Mutating a nanobody against a DUF4376 domain-containing protein

The target is a DUF4376 domain-containing protein from Pseudomonadota, or possibly one domain of it: MGENQTKRHNNLRGGVYVKSIGKWFHSNDESRQQYTFLRTLDTLPPNLMWKTMDNSFVQLTKAILDELSLQLFLDEQADFTNAERHKAQMEQAESPLDYDFSDGWTETFAEVTDE

The starting binder is a 125-residue nanobody: EVQLVESGGGLVQAGGSLRLFCAASGFTLSNYDVAWLRQAPGKRREWVAYISTVGNPSYADSVRDRFTISRDNAKNTVSLQMNSLKPEDTAIYFCAAIFSRPYTVYFFGEDADHWGQGTQVTVSS

Backbone model:
Amino acid sequence: MGENQTKRHNNLRGGVYVKSIGKWFHSNDESRQQYTFLRTLDTLPPNLMWKTMDNSFVQLTKAILDELSLQLFLDEQADFTNAERHKAQMEQAESPLDYDFSDGWTETFAEVTDE
Amino acid sequence: EVQLVESGGGLVQAGGSLRLFCAASGFTLSNYDVAWLRQAPGKRREWVAYISTVGNPSYADSVRDRFTISRDNAKNTVSLQMNSLKPEDTAIYFCAAIFSRPYTVYFFGEDADHWGQGTQVTVSS
């Protein structure tokens, strides 16, 4: 029960991949607040630069911000679905206390960089 | 006194090379992300290159594969090697130091902790 919630919570904060530029963006709560605020602007300020998880910088555009936000939503839906799958399987398991919650989660930056 | 000073600008023919330097005094660059920006006559200032505290570079599309940013923390400097220069590279080049954070939104012209005065680069055809 707690392991499933903790894994979902931490996994969703392990970064979000923006395919069009091949970069991972931070997905912690502070970063999410900034993305949400920036999406309320009609026009982004010029020369708005963002540090990506690999310590690179990209110019943040409306298109990147929209793609980033969509991917956050898709990752959240996928990990929610995986958490519900694990809950159902654990409730039917012969030994629920030994149930393995480890598979099926969306990727994180740490997992793809081996660092 | 805390200063960030650019050097190495000048006049060069198209296809030529220049190396710019950005030297800090009164503070250490090791905790700062460093950017080069440029401003051509009549245009807005635009970023050119970044280098993180760990040495990871990033480049604007217009200069990718022609410019190389590097840092030397022991000498407290950042440099920009500019190859295959074109007339459209003509601008005043500025360096900027921003205290490094795990995630940062930079709004250039307003967010940097230290700015240089700029150095002129002129590329003739």

Numbering runs sequentially along each chain and follows no antibody scheme. All structures and binding changes here are computed predictions, not measurements.

The site centres on target strands carrying Met49, Trp50, Lys51, Asn55 and Phe57, flanked by loops and by helical residues such as Gln34 and Leu38. The binder's CDR3 pairs backbone to backbone with target Met49 and Lys51, its CDR2 lies against target Asn55 and Phe57, and its CDR1 supplies a salt bridge. Each mutant is made from the current lead, initially the starting design, and compared with it.

In silico, Asp33Gln in CDR1 lowers affinity. Binder Asp33 forms the salt bridge to target Lys51 and rests against target Phe57. Glutamine has no charge to offer the lysine, which is a plausible cause, but the mutant cannot be placed reliably on the target, so its contacts are unknown.

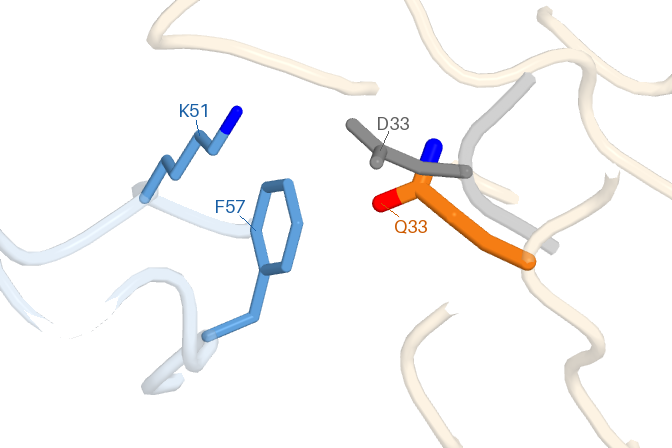
Asp33Gln, with the old side chain in gray, the new one in orange, and target Lys51 and Phe57 in blue. Each close-up shows one of several predicted models, with close polar atoms joined by dashes; the description keeps to bonds found in a majority of the models.

The Val105Ala mutant's affinity probably stays level with the current lead, so valine is retained. This CDR3 valine touches target Leu48 and Trp50, whereas alanine reaches only Trp50. Binder Tyr106 meanwhile picks up packing and a hydrogen bond with target Lys51, so the lost contact may be either minor or compensated.

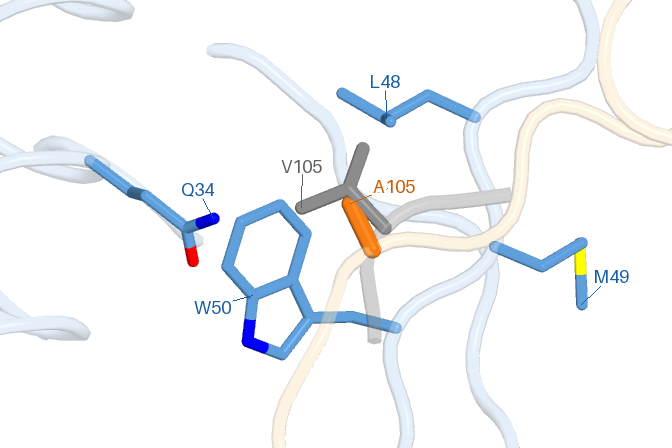
Val105Ala beside target Gln34, Leu48, Met49 and Trp50.

Asn56Val in CDR2 increases predicted affinity, and this mutant becomes the current lead. Asparagine hydrogen-bonds to the backbone of target Asp54 and leans on target Asn55. Valine gives up that bond but lies against both Asn55 and Ser56 of the target. Compact nonpolar packing seems worth more here than a hydrogen bond that must compete with water.

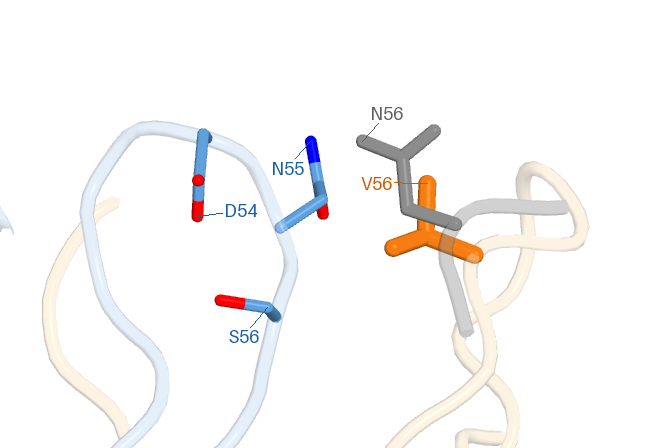
Asn56Val beside target Asp54, Asn55 and Ser56.

Once Asp33Tyr/Phe108Val is introduced, the nanobody is predicted to be a weaker binder. The pair removes the acid facing target Lys51 and shrinks a CDR3 residue that only grazes target Asn47. Losing the salt bridge is the likelier problem, although the mutations are not separated and there is no trustworthy bound structure to inspect.

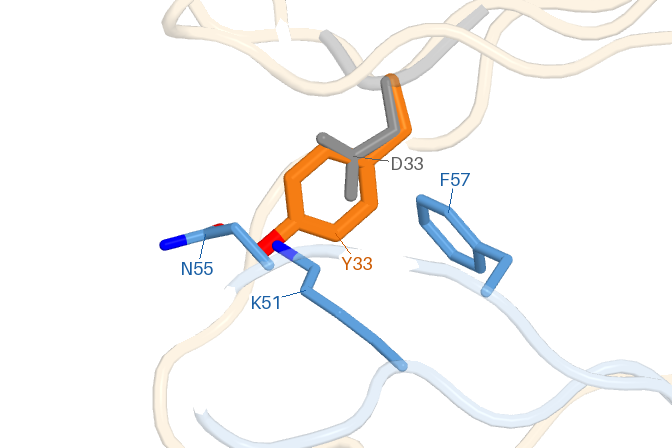
Asp33Tyr overlaid on the earlier design's pose, with target Lys51, Asn55 and Phe57.

Tyr50Leu yields a binder expected to grip the target far more firmly, and it joins Val56 in the current lead. Both side chains at this CDR2 position sit against target Met49 and Phe57, and the only added contact is a hydrogen bond from binder Tyr106 to target Lys51. That hardly explains so large a gain. Perhaps leucine fits the hydrophobic patch more comfortably than a rigid, hydroxyl-bearing ring.

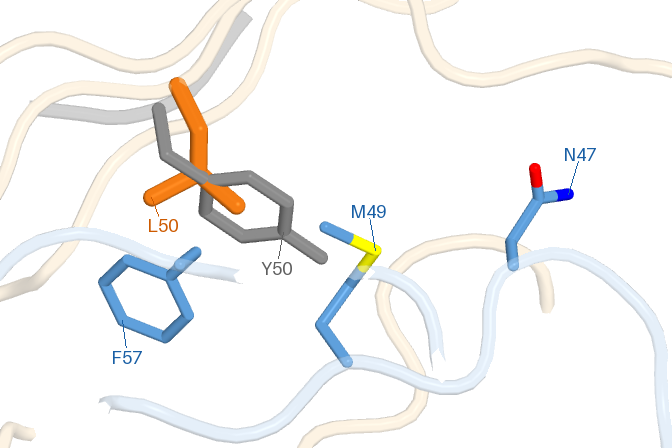
Tyr50Leu beside target Asn47, Met49 and Phe57.

With Ser58Val in place, the modelled binder engages the target far worse than the current lead does. Binder Ser58, in CDR2, touches target Phe57 and hydrogen-bonds to its backbone. Valine has no hydroxyl and contacts target Met49 instead. Binder Leu50 also loses target Met49, and binder Val56 loses target Asn55, suggesting that the serine helps seat its neighbours.

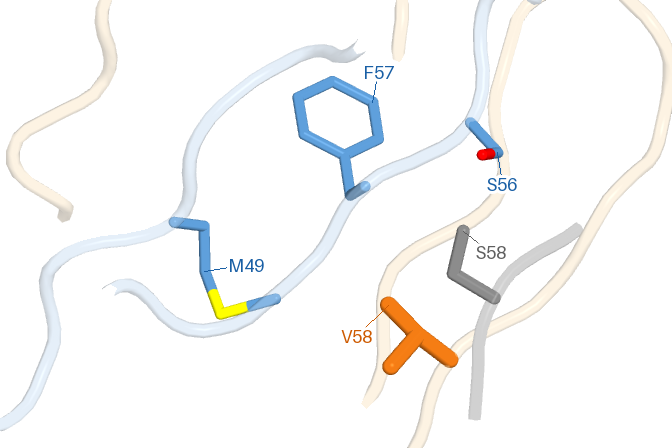
Ser58Val beside target Met49, Ser56 and Phe57.

In silico, affinity declines sharply with the reversion Val56Asn. The asparagine hydrogen-bonds to the backbones of target Asp54 and Asn55 and still touches target Ser56, but it lacks valine's packing against Asn55. Valine is therefore preferred with either tyrosine or leucine at binder position 50, even though asparagine makes more hydrogen bonds.

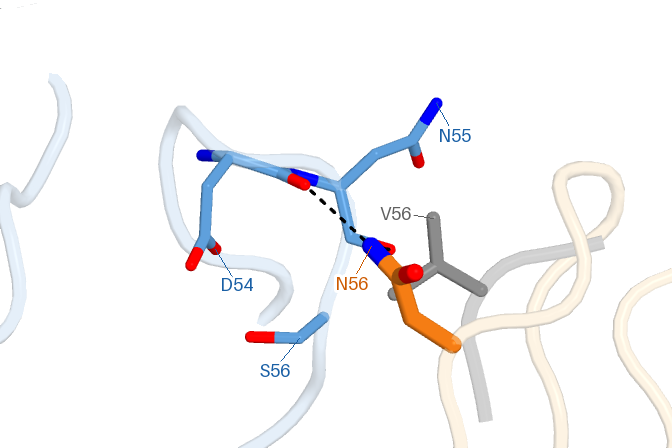
Val56Asn beside target Asp54, Asn55 and Ser56.

The Ser58Leu mutant's affinity probably sinks far below the current lead's. Leucine lies against target Phe57 and Val58 but cannot replace serine's bond to the target backbone. Hydrogen bonds from binder Trp47 to target Asn47 and from binder Tyr106 to target Lys51 also disappear. Two different hydrophobic replacements now point to a need for a small polar side chain here.

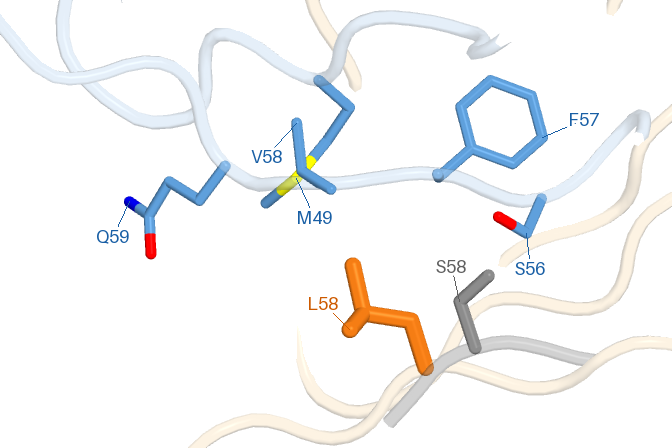
Ser58Leu beside target Met49, Phe57, Val58 and Gln59.

Tyr106Arg in CDR3 decreases predicted affinity. The tyrosine lies across target Met49, Lys51 and Phe57 and hydrogen-bonds to the lysine. Arginine preserves only the backbone pairing with Met49. The lost ring packing probably matters, and a positive charge near Lys51 may add to the penalty.

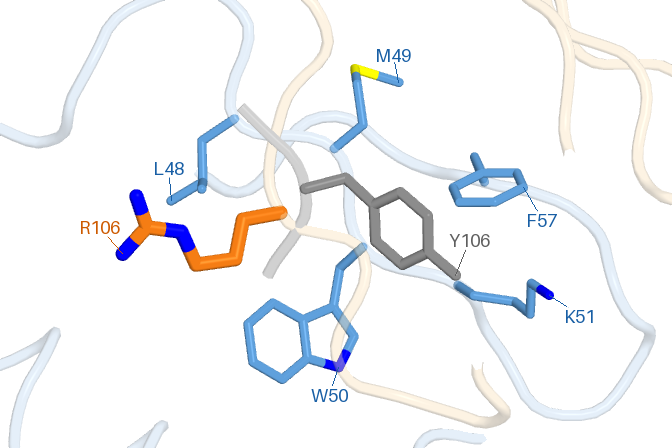
Tyr106Arg beside target Met49, Trp50, Lys51 and Phe57.

Once Asp33Glu is introduced, predicted binding is neither tighter nor weaker, and the current lead keeps aspartate. Glutamate maintains both the salt bridge to target Lys51 and the contact with target Phe57, so charge appears to matter more than length. Binder Tyr106 loses its contacts with Lys51 while binder Phe108 gains one with target Met49, at no evident net cost.

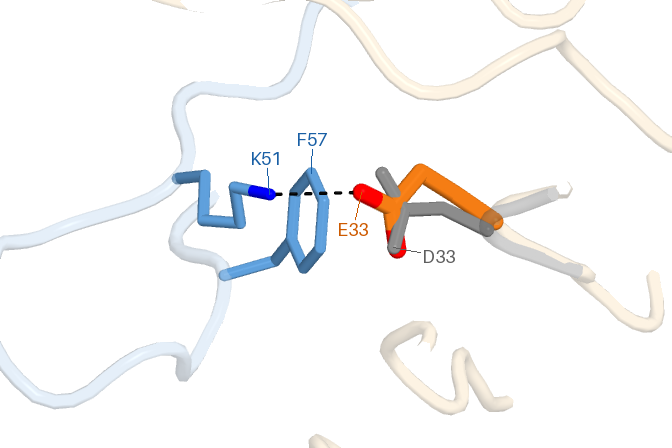
Asp33Glu beside target Lys51 and Phe57.

Tyr106Trp yields a binder expected to hold the target less firmly. Tryptophan retains the backbone pairing and the packing against target Met49 and Phe57, but neither touches nor hydrogen-bonds to target Lys51. Since Asp33Glu tolerates losing those same Tyr106 contacts, the fit of the bulkier ring may also be involved.

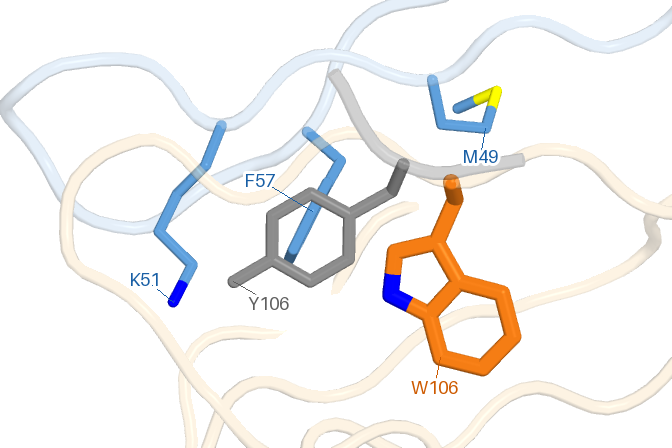
Tyr106Trp beside target Met49, Lys51 and Phe57.

With Ser100Met in place, the target is predicted to be engaged less well. This CDR3 serine hydrogen-bonds to target Lys51, whereas methionine finds no lasting partner. Binder Leu50, Val105 and Tyr106 lose contacts too. A long nonpolar side chain seems poorly suited to the polar cluster around the lysine.

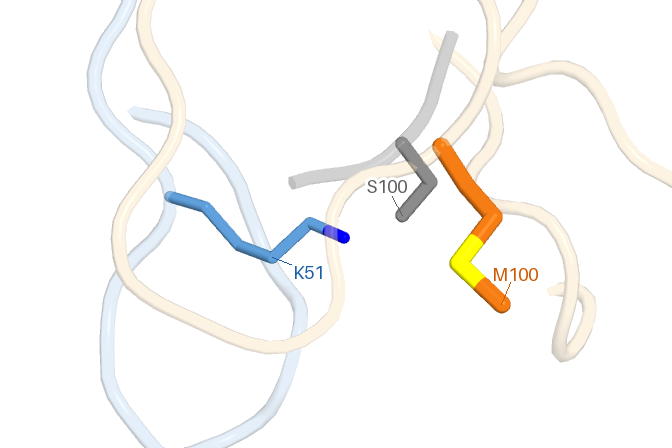
Ser100Met beside target Lys51.

In silico, Tyr103Arg/Val105Ala lowers affinity relative to the current lead. Binder Tyr103 in CDR3 rests on target loop residues His26 and Asn28, while arginine settles on nothing. Alanine again keeps target Trp50 and loses Leu48. Val105Ala alone is about neutral, which casts suspicion on the arginine, although that comparison comes from an earlier background.

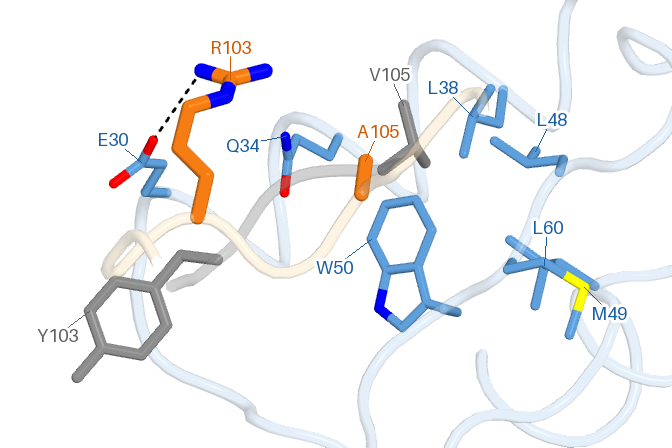
Tyr103Arg/Val105Ala beside target Glu30, Gln34, Leu48 and Trp50.

The Val105Tyr/Phe107Asn mutant's affinity probably rises above the current lead's, and both mutations are carried forward. Tyrosine keeps valine's contacts with target Leu48 and Trp50 and extends to the helical Gln34 and Leu38. Binder Phe107 sits against target Pro45 and Leu48, a stretch that asparagine only brushes. The tyrosine's wider reach is an attractive explanation, but neither mutation is tested alone.

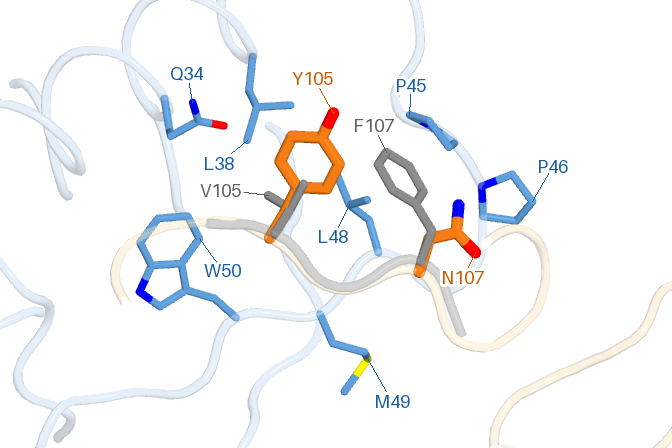
Val105Tyr/Phe107Asn beside target Gln34, Leu38, Pro45, Leu48 and Trp50.

Asp33His/Tyr105Trp greatly decreases predicted affinity. Histidine still touches target Phe57 but forms no salt bridge, and binder Ser100 also loses its hydrogen bond to target Lys51. Tryptophan holds on to target Leu48 and Trp50 but misses Gln34 and Leu38. Two parts of the interface change at once, so either or both could account for the drop.

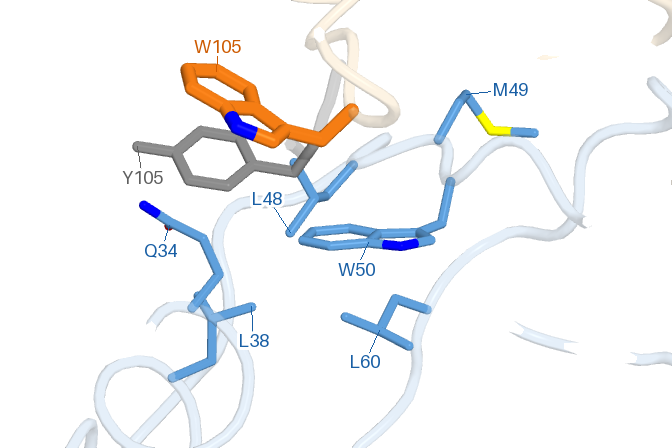
Tyr105Trp beside target Gln34, Leu38, Leu48 and Trp50.

Once Thr104Gly/Tyr105Ser is introduced, modelled binding is about as tight as before, and the current lead stands. Glycine gives up threonine's packing and hydrogen bond with target Gln34. Serine loses target Leu38 but still touches Leu48 and Trp50, and makes a backbone hydrogen bond with Gln34. New backbone bonds from binder Arg101 to target Lys51 and from binder Pro102 to target His26 may compensate. A large ring at position 105 thus appears dispensable in this setting.

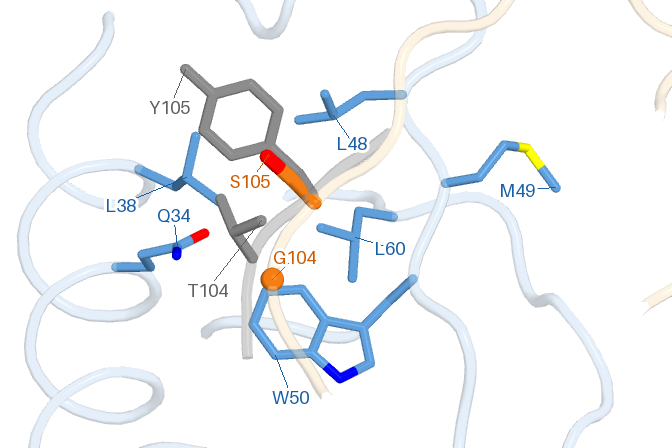
Thr104Gly/Tyr105Ser beside target Gln34, Leu38, Leu48 and Trp50.

The reversion Leu50Tyr yields a binder predicted to grip far less firmly. Either residue contacts target Met49 and Phe57, and the only loss is the packing of binder framework residue Trp47 against target Asn47. Again the contacts do not explain the size of the effect, but the strong preference for leucine holds in both backgrounds.

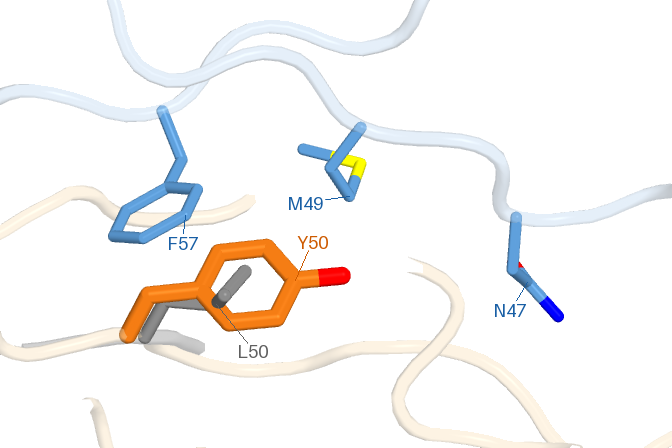
Leu50Tyr beside target Asn47, Met49 and Phe57.

The best design overall is Tyr50Leu/Asn56Val/Val105Tyr/Phe107Asn, which has a confidently modelled interface and is predicted to bind far better than the start: EVQLVESGGGLVQAGGSLRLFCAASGFTLSNYDVAWLRQAPGKRREWVALISTVGVPSYADSVRDRFTISRDNAKNTVSLQMNSLKPEDTAIYFCAAIFSRPYTYYNFGEDADHWGQGTQVTVSS

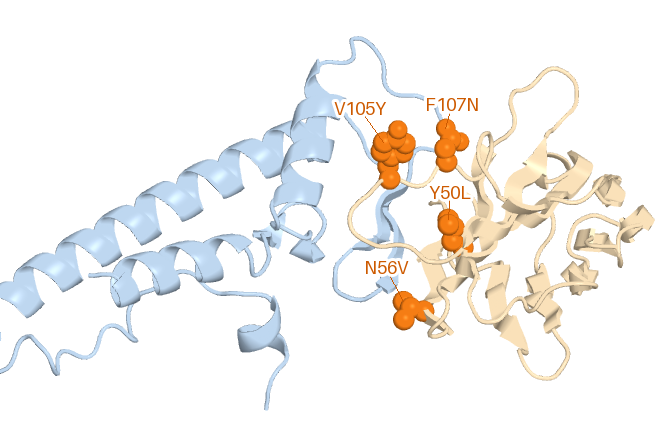
The final complex, with the target in pale blue, the binder in pale orange, and side chains that differ from the start as orange spheres.

For this target, the predictions favor a binder that surrounds target Lys51 with polar partners and covers target Met49 and Phe57 with well-fitted hydrophobic groups. On the binder, that means aspartate or glutamate at 33, serine at 100, tyrosine at 106 and leucine at 50. In the rest of CDR2, they favor valine at 56 for packing and serine at 58 for its bond to the target backbone. CDR3 pairs with the backbone of target Met49 and probably benefits from tyrosine at 103. Position 105 is more permissive: tyrosine, introduced together with Asn107, reaches target Gln34 and Leu38, but smaller residues that still touch target Trp50 can hold their own.

The predictions disfavor removing the acid at binder position 33, placing tyrosine at 50 or asparagine at 56, and swapping the serines at 58 and 100 for larger hydrophobic residues. Arginine or tryptophan at 106 also fares poorly, as probably does arginine at 103. Across this site, the fit of each side chain seems to count for more than added bulk or extra hydrogen bonds.